The target is BHW43_09035, a UPF0122 protein from Phascolarctobacterium, and the sequence used here may be one domain of it. The binding site is mostly helical, with a short loop, and it mixes hydrophobic side chains with charged ones.

Target sequence: MSAEEIFAQRMRLGRLFDIYGGLLTAKQKQCLGLYFYDDLSLSEISEELGVSRQAVHDLLKRVEQLLERYEASLKVLSREEELHAKLQQAIDLLETPDEAKKDEAVQMLKELCNEGR

The binder is a nanobody (VHH) of 120 residues, which starts as: EVQLLESGGGEVQPGGSLRLSCAASGFTFSRYYMSWYRQAPGKQREWVSVILRRGTTYYAESVKGRFTISRDNAKNTLYLQMSSLRAEDTAVYYCAKRPPYYFNSDYLYWGQGTLVTVKP

The predicted pose of the binder on its target:
């Protein structure tokens, strides 16, 4: 896995923690907050929490799997990304001085307003 | 309100070195991951490096070992030390502010860029 892919995965898990963190236990939130928000290493988290490095590693792995399970079922991040992409497409169309593109953007926005039957 | 101002670009011979700077304002610099991207003529903008809030770094494979990203949170400044420069490093280099938590790459704020030319 490339360094860019590793960084992208870190960003994804941080986003999932922002979305679903309220569903985690206090200990899980504390550990992930130290990892994602404070950028602490496993060793630094181990010292802060008074547990072994392996316990920190195992906790992070279990919570990562839990967060991905929440997202697989609830799709909050996926829907936010989809909505943003469609809004950006409409913005790009409207920034072009073309009446056909203006009409296309309006139709796209009307369809977004009607999604979610 | 967010401003990113790159400097330090110029012409250099192959094997030479340059240090790029990015002065940041309009946001709490220390709270954000900061990154460098570059765009060669006729090519898509590509990621070069990122530095996290506490100094952890990641590098594109093409620059690893030759470039060093750093930050000075007290001066709100991001740096890129480039060494062993090659012709393929010729590009406009951009400083970018990345939201660490909520957004994909489409939400990056970009500076205006600084041109680095490595003469063949």
């Amino acid at each position: 896995m490339s360094a860019e892919e590793i960084f992208a995965q870190r960003m994804r898990l941080g986003r999932l923690f922002d979305i679903y963190g309220g569903l985690l236990t206090a200990k899980q939130k504390q550990c992930l907050g130290l990892y994602f928000y404070d950028d602490l290493s496993l060793s630094e988290i181990s010292e802060e929490l008074g547990v072994s490095r392996q316990a920190v590693h195992d906790l992070l792995k279990r919570v990562e799997q839990l967060l991905e399970r929440y997202e697989a079922s609830l799709k909050v991040l996926s829907r936010e990304e989809e909505l943003h992409a469609k809004l950006q497409q409409a913005i790009d169309l409207l920034e072009t001085p073309d009446e056909a593109k203006k009409d296309e953007a309006v139709q796209m926005l009307k369809e977004l307003c009607n999604e979610g039957r | 309100e967010v401003q990113l101002l790159e400097s330090g670009g110029g012409e250099v011979q192959p094997g030479g070195s340059l240090r790029l700077s990015c002065a940041a304002s309009g946001f709490t610099f220390s709270r954000y991951y900061m990154s460098w991207y570059r765009q060669a003529p006729g090519k898509q903008r590509e990621w070069v490096s990122v530095i996290l809030r506490r100094g952890t770094t990641y590098y594109a494979e093409s620059v690893k070992g030759r470039f060093t990203i750093s930050r000075d949170n007290a001066k709100n400044t991001l740096y890129l030390q480039m060494s062993s420069l090659r012709a393929e490093d010729t590009a406009v280099y951009y400083c970018a502010k990345r939201p660490p938590y909520y957004f994909n790459s489409d939400y990056l704020y970009w500076g205006q860029g600084t041109l680095v030319t490595v003469k063949p």

Every verdict on binding rests on scoring the interfaces of predicted structures, so neither structures nor outcomes are measured. Residues are numbered sequentially along each chain, with no antibody numbering scheme.

In the starting model, the binder's Tyr33 in CDR1, Val50, Leu52 and Tyr58 in CDR2, and Arg98 in CDR3 gather around target Phe7. The binder's Arg53 and Arg54, also in CDR2, form salt bridges with target Asp39 and Glu44 respectively. Each design below is made from the best one so far, called the template, and is compared with it.

## Design 1: R98Q

R98Q, in CDR3, ranks about level with the starting design, which remains the template. The arginine rests against target Phe7 but also lies near the like charge of target Arg15. Glutamine removes that pairing and only grazes Phe7, while the binder's Tyr102 and Asp106 pick up target Arg15 and His84 respectively. The gains and losses may simply cancel.

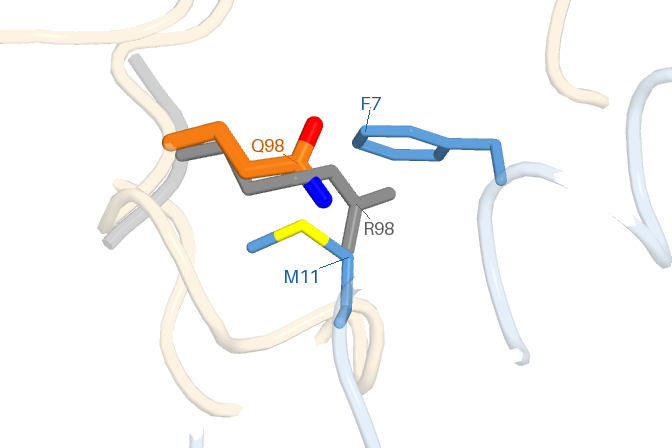
R98Q, with the old side chain in gray, the new one in orange, and target Phe7 and Met11 in blue. In every panel, a dashed line is a polar contact in that particular model; the discussion ignores those that don't recur across predictions.

## Design 2: Y101N

With Y101N, also in CDR3, the score hardly moves, and the mutation is not kept. Tyrosine lies against target Phe36 and Tyr37. Asparagine instead sits on target Gly14 and Arg15, hydrogen bonding to the Gly14 backbone and to Asp18. The binder's Tyr102 and Phe103 gain contacts too, so new interactions appear to compensate for the lost aromatic ones.

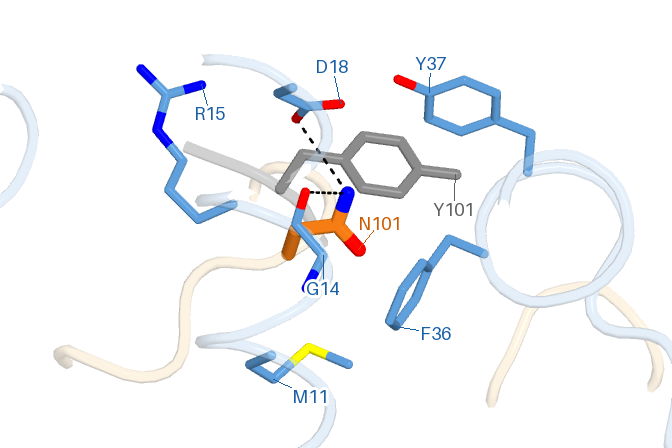
Y101N with target Gly14, Arg15, Asp18, Phe36 and Tyr37.

## Design 3: P100E

P100E comes out ahead in the prediction and joins the template. This CDR3 proline only brushes target Met11, and the glutamate has no lasting partner. Elsewhere, binder Arg53 now leans on target Asp39 and binder Tyr58 on target Ala3 and Ile6, while binder Leu52 leaves Asp39 and binder Tyr101 leaves target Tyr37. Proline restricts the backbone, so replacing it may let the loop and the binder settle differently.

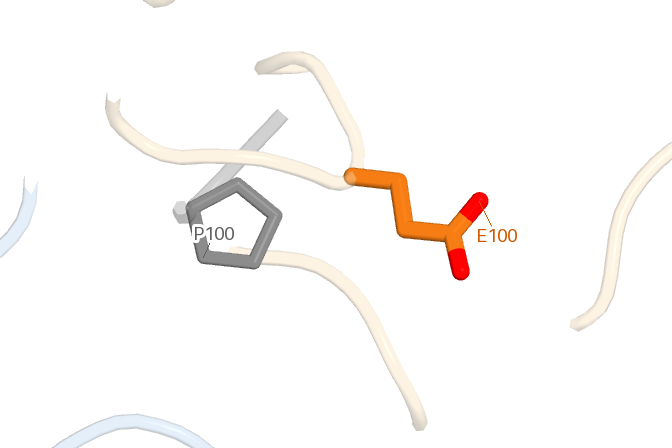
P100E, with the old binder laid onto the new pose and no target residue near enough to draw.

## Design 4: L52N

L52N, in CDR2, ranks far worse and is discarded. In the template, the leucine lies against target Arg10. With asparagine, the binder has no reliably predicted placement, so there are no new contacts to read. One plausible inference is that a polar amide is a poor substitute for a hydrophobic side chain at this spot.

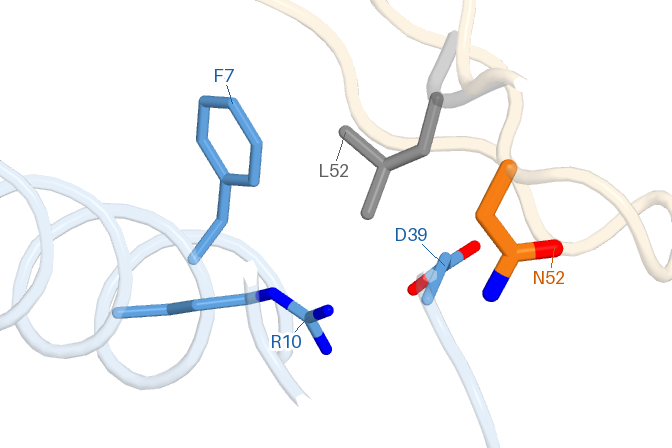
L52N with target Phe7, Arg10 and Asp39.

## Design 5: V50M+F103R

The pair V50M+F103R is inferior by the score, and neither mutation is kept. Methionine touches target Phe7 as valine does. In CDR3, the arginine retains the phenylalanine's contacts with target Asp18 and Ile19 and turns packing against Glu80 into a salt bridge. However, binder Tyr33 loses Phe7, and binder Arg98 again comes near target Arg15. These changes may outweigh the new bridge, though the cost cannot be assigned to either mutation.

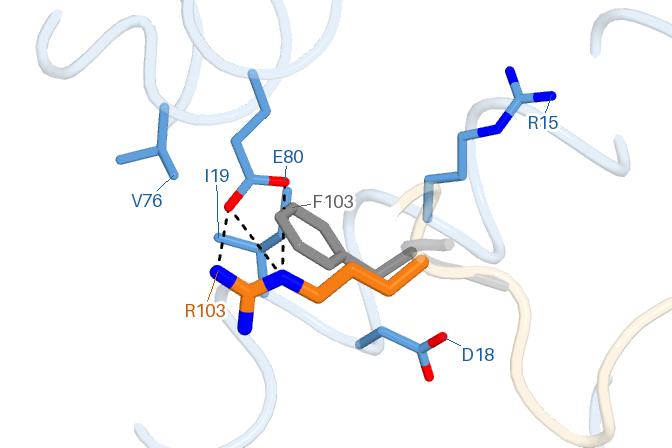
F103R with target Arg15, Asp18, Ile19, Val76 and Glu80.

## Design 6: R98G

R98G comes out behind the template and is dropped. Arginine covers part of target Phe7, whereas glycine makes no stable contact. Hydrogen bonds also disappear from binder Tyr33 to target Arg10 and from binder Tyr102 to the backbone of target Phe36. Since glutamine is tolerated here in design 1, the position seems to need a side chain more than a charge, perhaps to steady the loop.

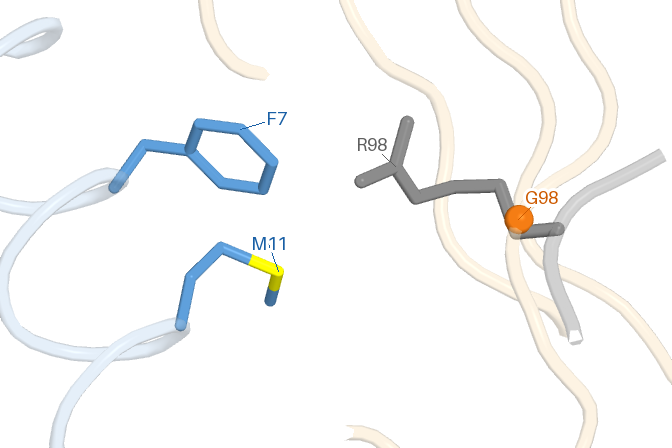
R98G with target Phe7 and Met11.

## Design 7: Y33L

Y33L, in CDR1, makes no real difference to the ranking, so tyrosine stays. Its ring meets target Phe7, Met11 and Asp39, and it hydrogen bonds to Arg10 and Asp39. Leucine barely reaches Asp39, and binder Arg53 loses its bond to the backbone of target Tyr37. The contacts do not explain why so much can go at so little cost.

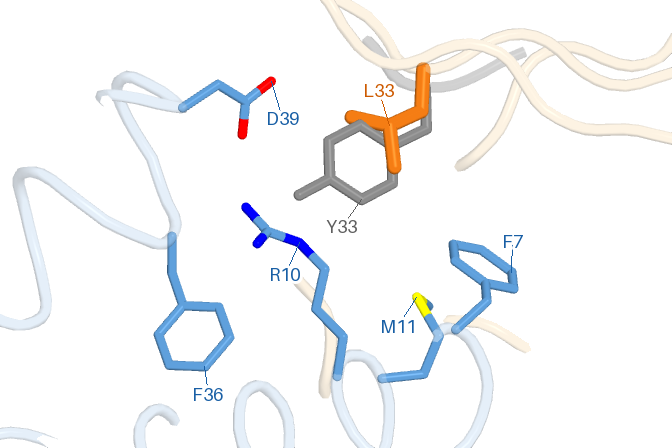
Y33L with target Phe7, Arg10, Met11, Phe36 and Asp39.

## Design 8: Y59V+R98Q

Y59V+R98Q ranks better, and both mutations enter the template alongside P100E. Position 59, in CDR2, only skims the target near Ala3 with either side chain, and glutamine 98 keeps the arginine's contact with target Phe7. The binder's framework Trp47 gains target Ala3 as its Tyr58 loses it, and its Tyr101 takes over target Met11 and Gly14 from Tyr102. R98Q alone is neutral on the starting design and Y59V is not tested alone, so the credit goes to the pair on this template.

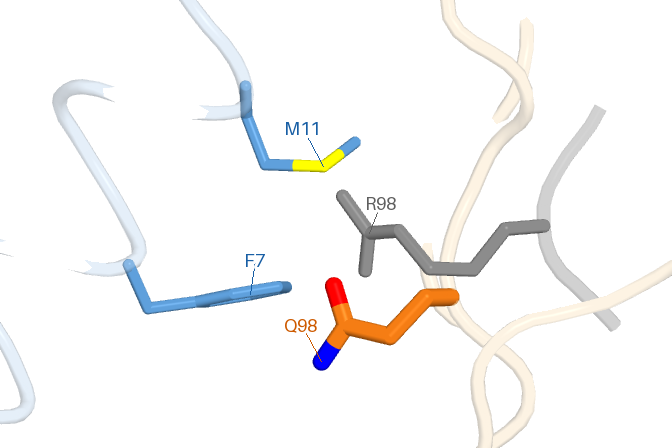
R98Q with target Phe7 and Met11.

## Design 9: Y58D+F103R

Y58D+F103R falls far behind in the prediction and is rejected. Tyrosine 58 lies across target Ile6 and Phe7, while aspartate only grazes Ala3. At position 103, a faint contact with target Arg15 gives way to nothing steady. The pose shifts, and binder Leu52 comes off Phe7. A short, charged side chain probably suits this hydrophobic patch poorly, but the arginine, also present in design 5, may share the blame.

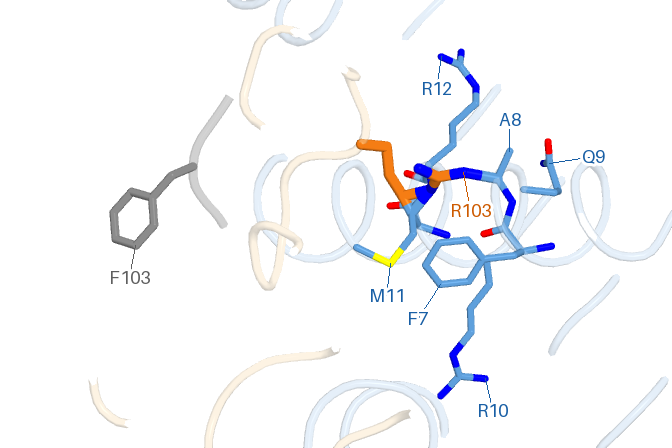
F103R, with the old binder laid onto the new pose and target residues Phe7 through Arg12 drawn.

## Design 10: F103Y

The score is essentially unchanged by F103Y, and so is the template. Phenylalanine lightly touches target Arg15, and tyrosine touches target Asp18 just as lightly. With the ring at the margin of the interface in these models, an added hydroxyl seems to have little to gain or disturb.

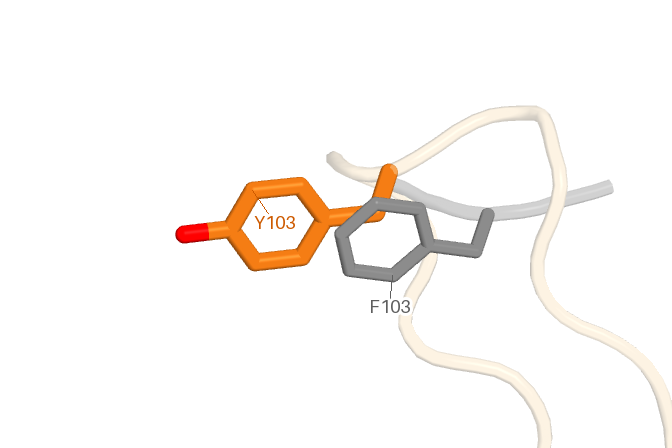
F103Y, with no target residue close enough to draw.

## Design 11: R53F

R53F ranks worse, so the arginine stays. It forms a salt bridge with target Asp39 and hydrogen bonds to the backbone of target Phe36 and Tyr37. Phenylalanine still touches Asp39 and bonds to it through its own backbone, but the ring has neither charge nor hydrogen bond donors. Binder Tyr33 also loses Asp39. This cluster of target oxygen atoms appears to favor a positive group that can engage several at once.

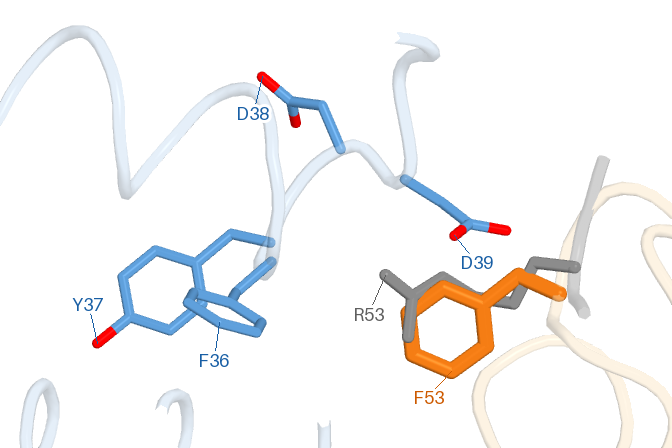
R53F with target Phe36, Tyr37, Asp38 and Asp39.

## Design 12: R54T

At the neighboring position, R54T is inferior by the score and is set aside. Arginine runs along target Asp39 and Leu40 to form a salt bridge with Glu44. Threonine keeps only the Asp39 contact, and binder Leu52 slips off target Phe7. The likely shortfall is in both reach and charge.

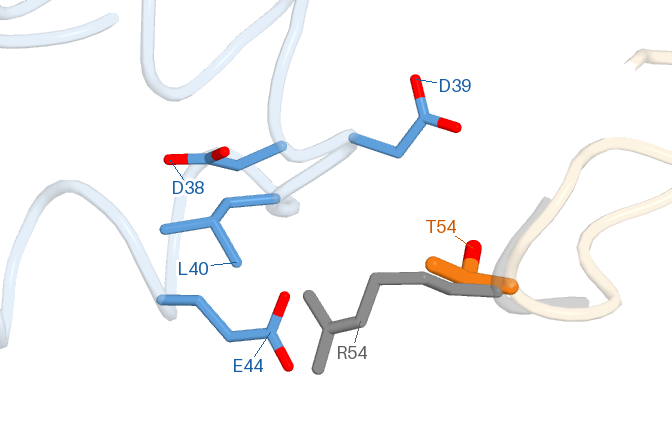
R54T with target Asp38, Asp39, Leu40 and Glu44.

## Design 13: Y102N

Y102N, in CDR3, is superior by the score and is carried forward. Tyrosine presses against target Asp18, whereas the smaller asparagine hardly meets it, and no new contact accounts for the gain. A small polar residue may be easier to accommodate beside that carboxylate than a bulky ring, but this is conjecture.

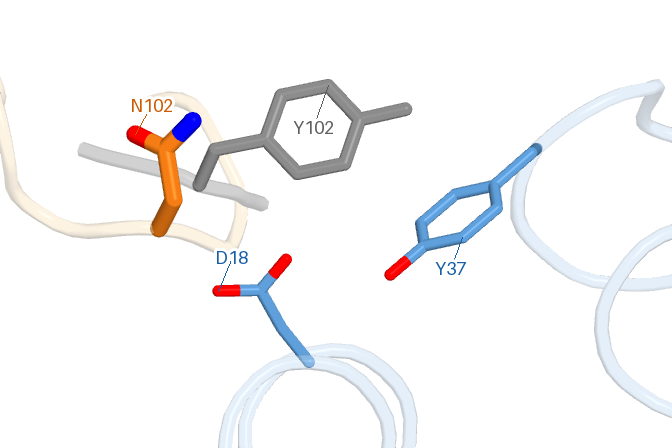
Y102N with target Asp18 and Tyr37.

## Design 14: R54H+D106Q

Together, R54H+D106Q rank far worse, and the template stands. Histidine trades the arginine's salt bridge with target Glu44 for packing and a backbone hydrogen bond at target Asp38. In CDR3, glutamine gives up the aspartate's salt bridge with target Arg15 and only brushes target Glu81 and His84. Binder Phe103 also leaves target Glu80. Losing both charge pairs is a reasonable explanation, although their shares cannot be separated.

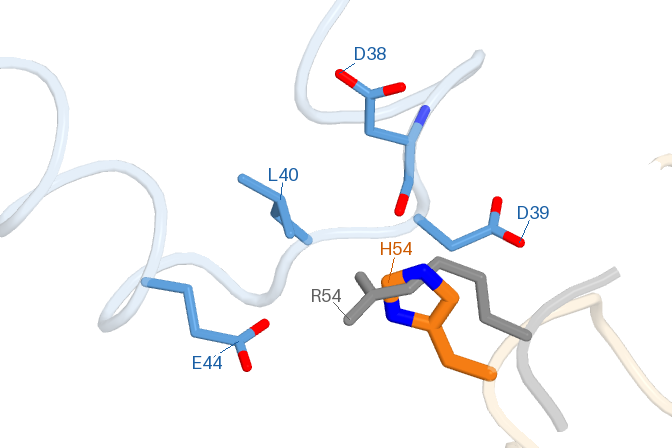
R54H with target Asp38, Asp39, Leu40 and Glu44.

## Design 15: Y101Q

Y101Q comes out behind in the prediction and is not retained. In this template the tyrosine spans target Met11, Gly14, Arg15, Phe36 and Tyr37, while glutamine makes just a glancing contact with Asp18. Asparagine is neutral here in design 2, but there the ring has less to lose and its replacement finds new partners. The cost therefore seems to come from losing broad packing without compensation.

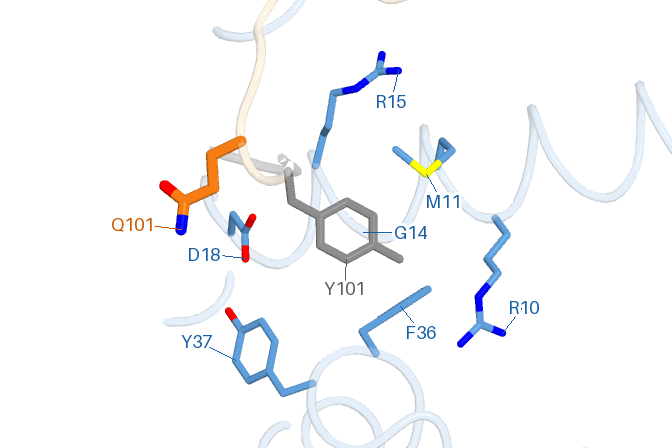
Y101Q with target Met11, Gly14, Arg15, Asp18, Phe36 and Tyr37.

## Design 16: V59I

V59I roughly ties with the template, which keeps its valine. Both side chains only skim target Ala3, and binder Leu52 loses its contact with target Asp39 without evident penalty. An extra carbon at the rim of the interface probably matters little.

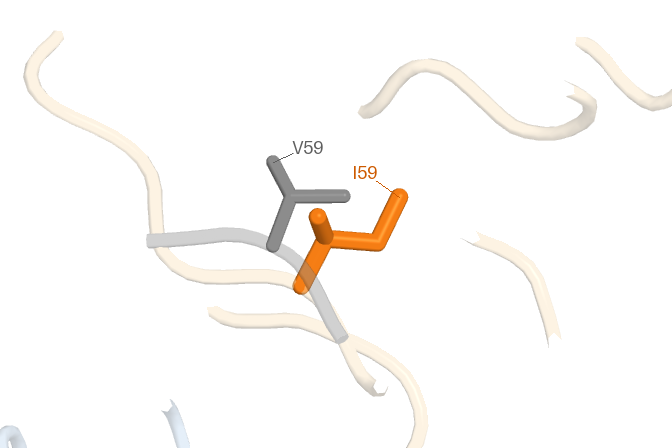
V59I, with no target residue near enough to show.

## Design 17: L52V+D106R

By the score, L52V+D106R is far inferior, and both mutations are dropped. Leucine reaches target Phe7, Arg10 and Asp39, but the shorter valine reaches only Asp39. Reversing the charge at 106 breaks the salt bridge with target Arg15, leaving the new arginine against target His84. Binder Gln98 also loses Phe7. The thinner packing, the lost charge pair or both could be responsible.

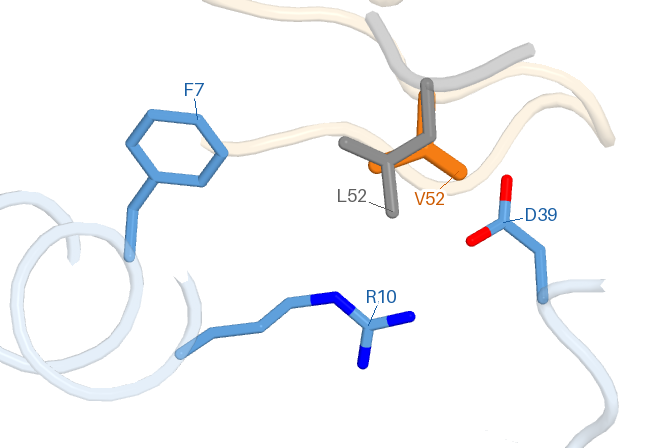
L52V with target Phe7, Arg10 and Asp39.

## Design 18: Y107G

Y107G, in CDR3, ranks on a par with the template and is not adopted. Although the tyrosine bonds to target His84 in the starting model, it has no stable contact in the current one, and neither does glycine. That probably explains why removing a whole ring changes so little.

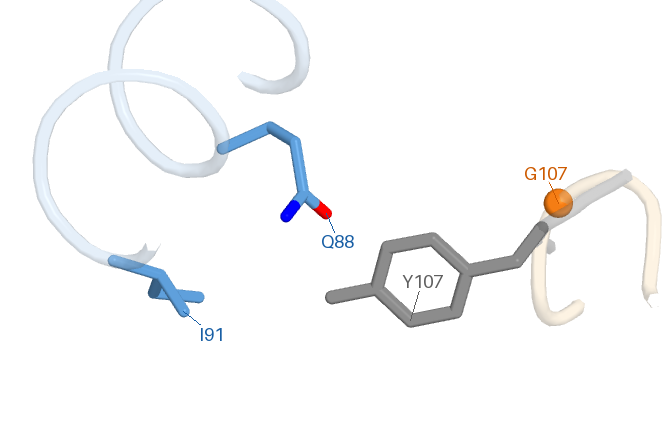
Y107G with target Gln88 and Ile91.

## The final design and what the target favors

The best overall is design 13, which carries Y59V+R98Q+P100E+Y102N. It ranks far better than the start, and its interface is predicted with moderate confidence.

Final sequence: EVQLLESGGGEVQPGGSLRLSCAASGFTFSRYYMSWYRQAPGKQREWVSVILRRGTTYVAESVKGRFTISRDNAKNTLYLQMSSLRAEDTAVYYCAKQPEYNFNSDYLYWGQGTLVTVKP

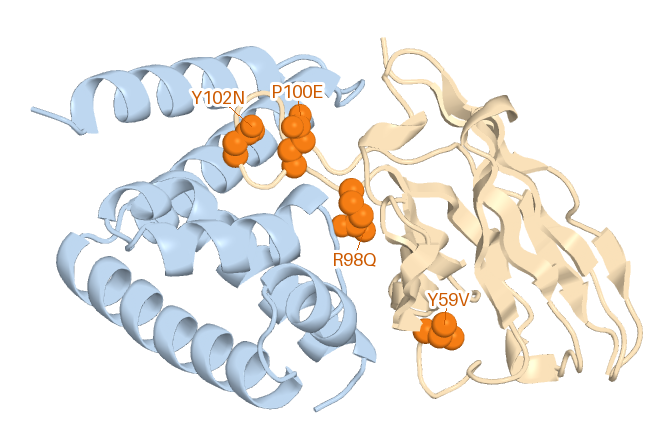
The final complex, with the target in pale blue, the binder in pale orange and the side chains that differ from the start as orange spheres.

The predictions favor a binder that surrounds target Phe7 with mostly hydrophobic and aromatic side chains. The binder's Tyr33, Val50, Leu52, Tyr58 and Gln98 all touch it, with Trp47 nearby on target Ala3 and Glu4. Leucine at 52 has the clearest support, while the case for tyrosine at 58 rests on a paired mutation. Position 98 accepts glutamine or arginine, and position 33 tolerates leucine.

They also favor complementary charges, with binder Arg53 and Arg54 facing target Asp39 and Glu44, and probably binder Asp106 facing target Arg15. In the final CDR3, tyrosine at 101 supplies broad packing, glutamate is preferred to proline at 100, and asparagine to tyrosine at 102. Those last two gains come at positions that scarcely touch the target, which suggests that loop shape matters as well as direct contact.

The changes to avoid, by these predictions, are asparagine at binder position 52, glycine at 98, loss of either arginine at 53 and 54, and removal of the ring at 101 without replacement contacts. Methionine at 50, valine at 52, aspartate at 58, arginine at 103, and glutamine or arginine at 106 are suspect, though each appears only in a pair. Conservative swaps at 59 and 103, and removal of the side chain at 107, leave predicted binding about where it is.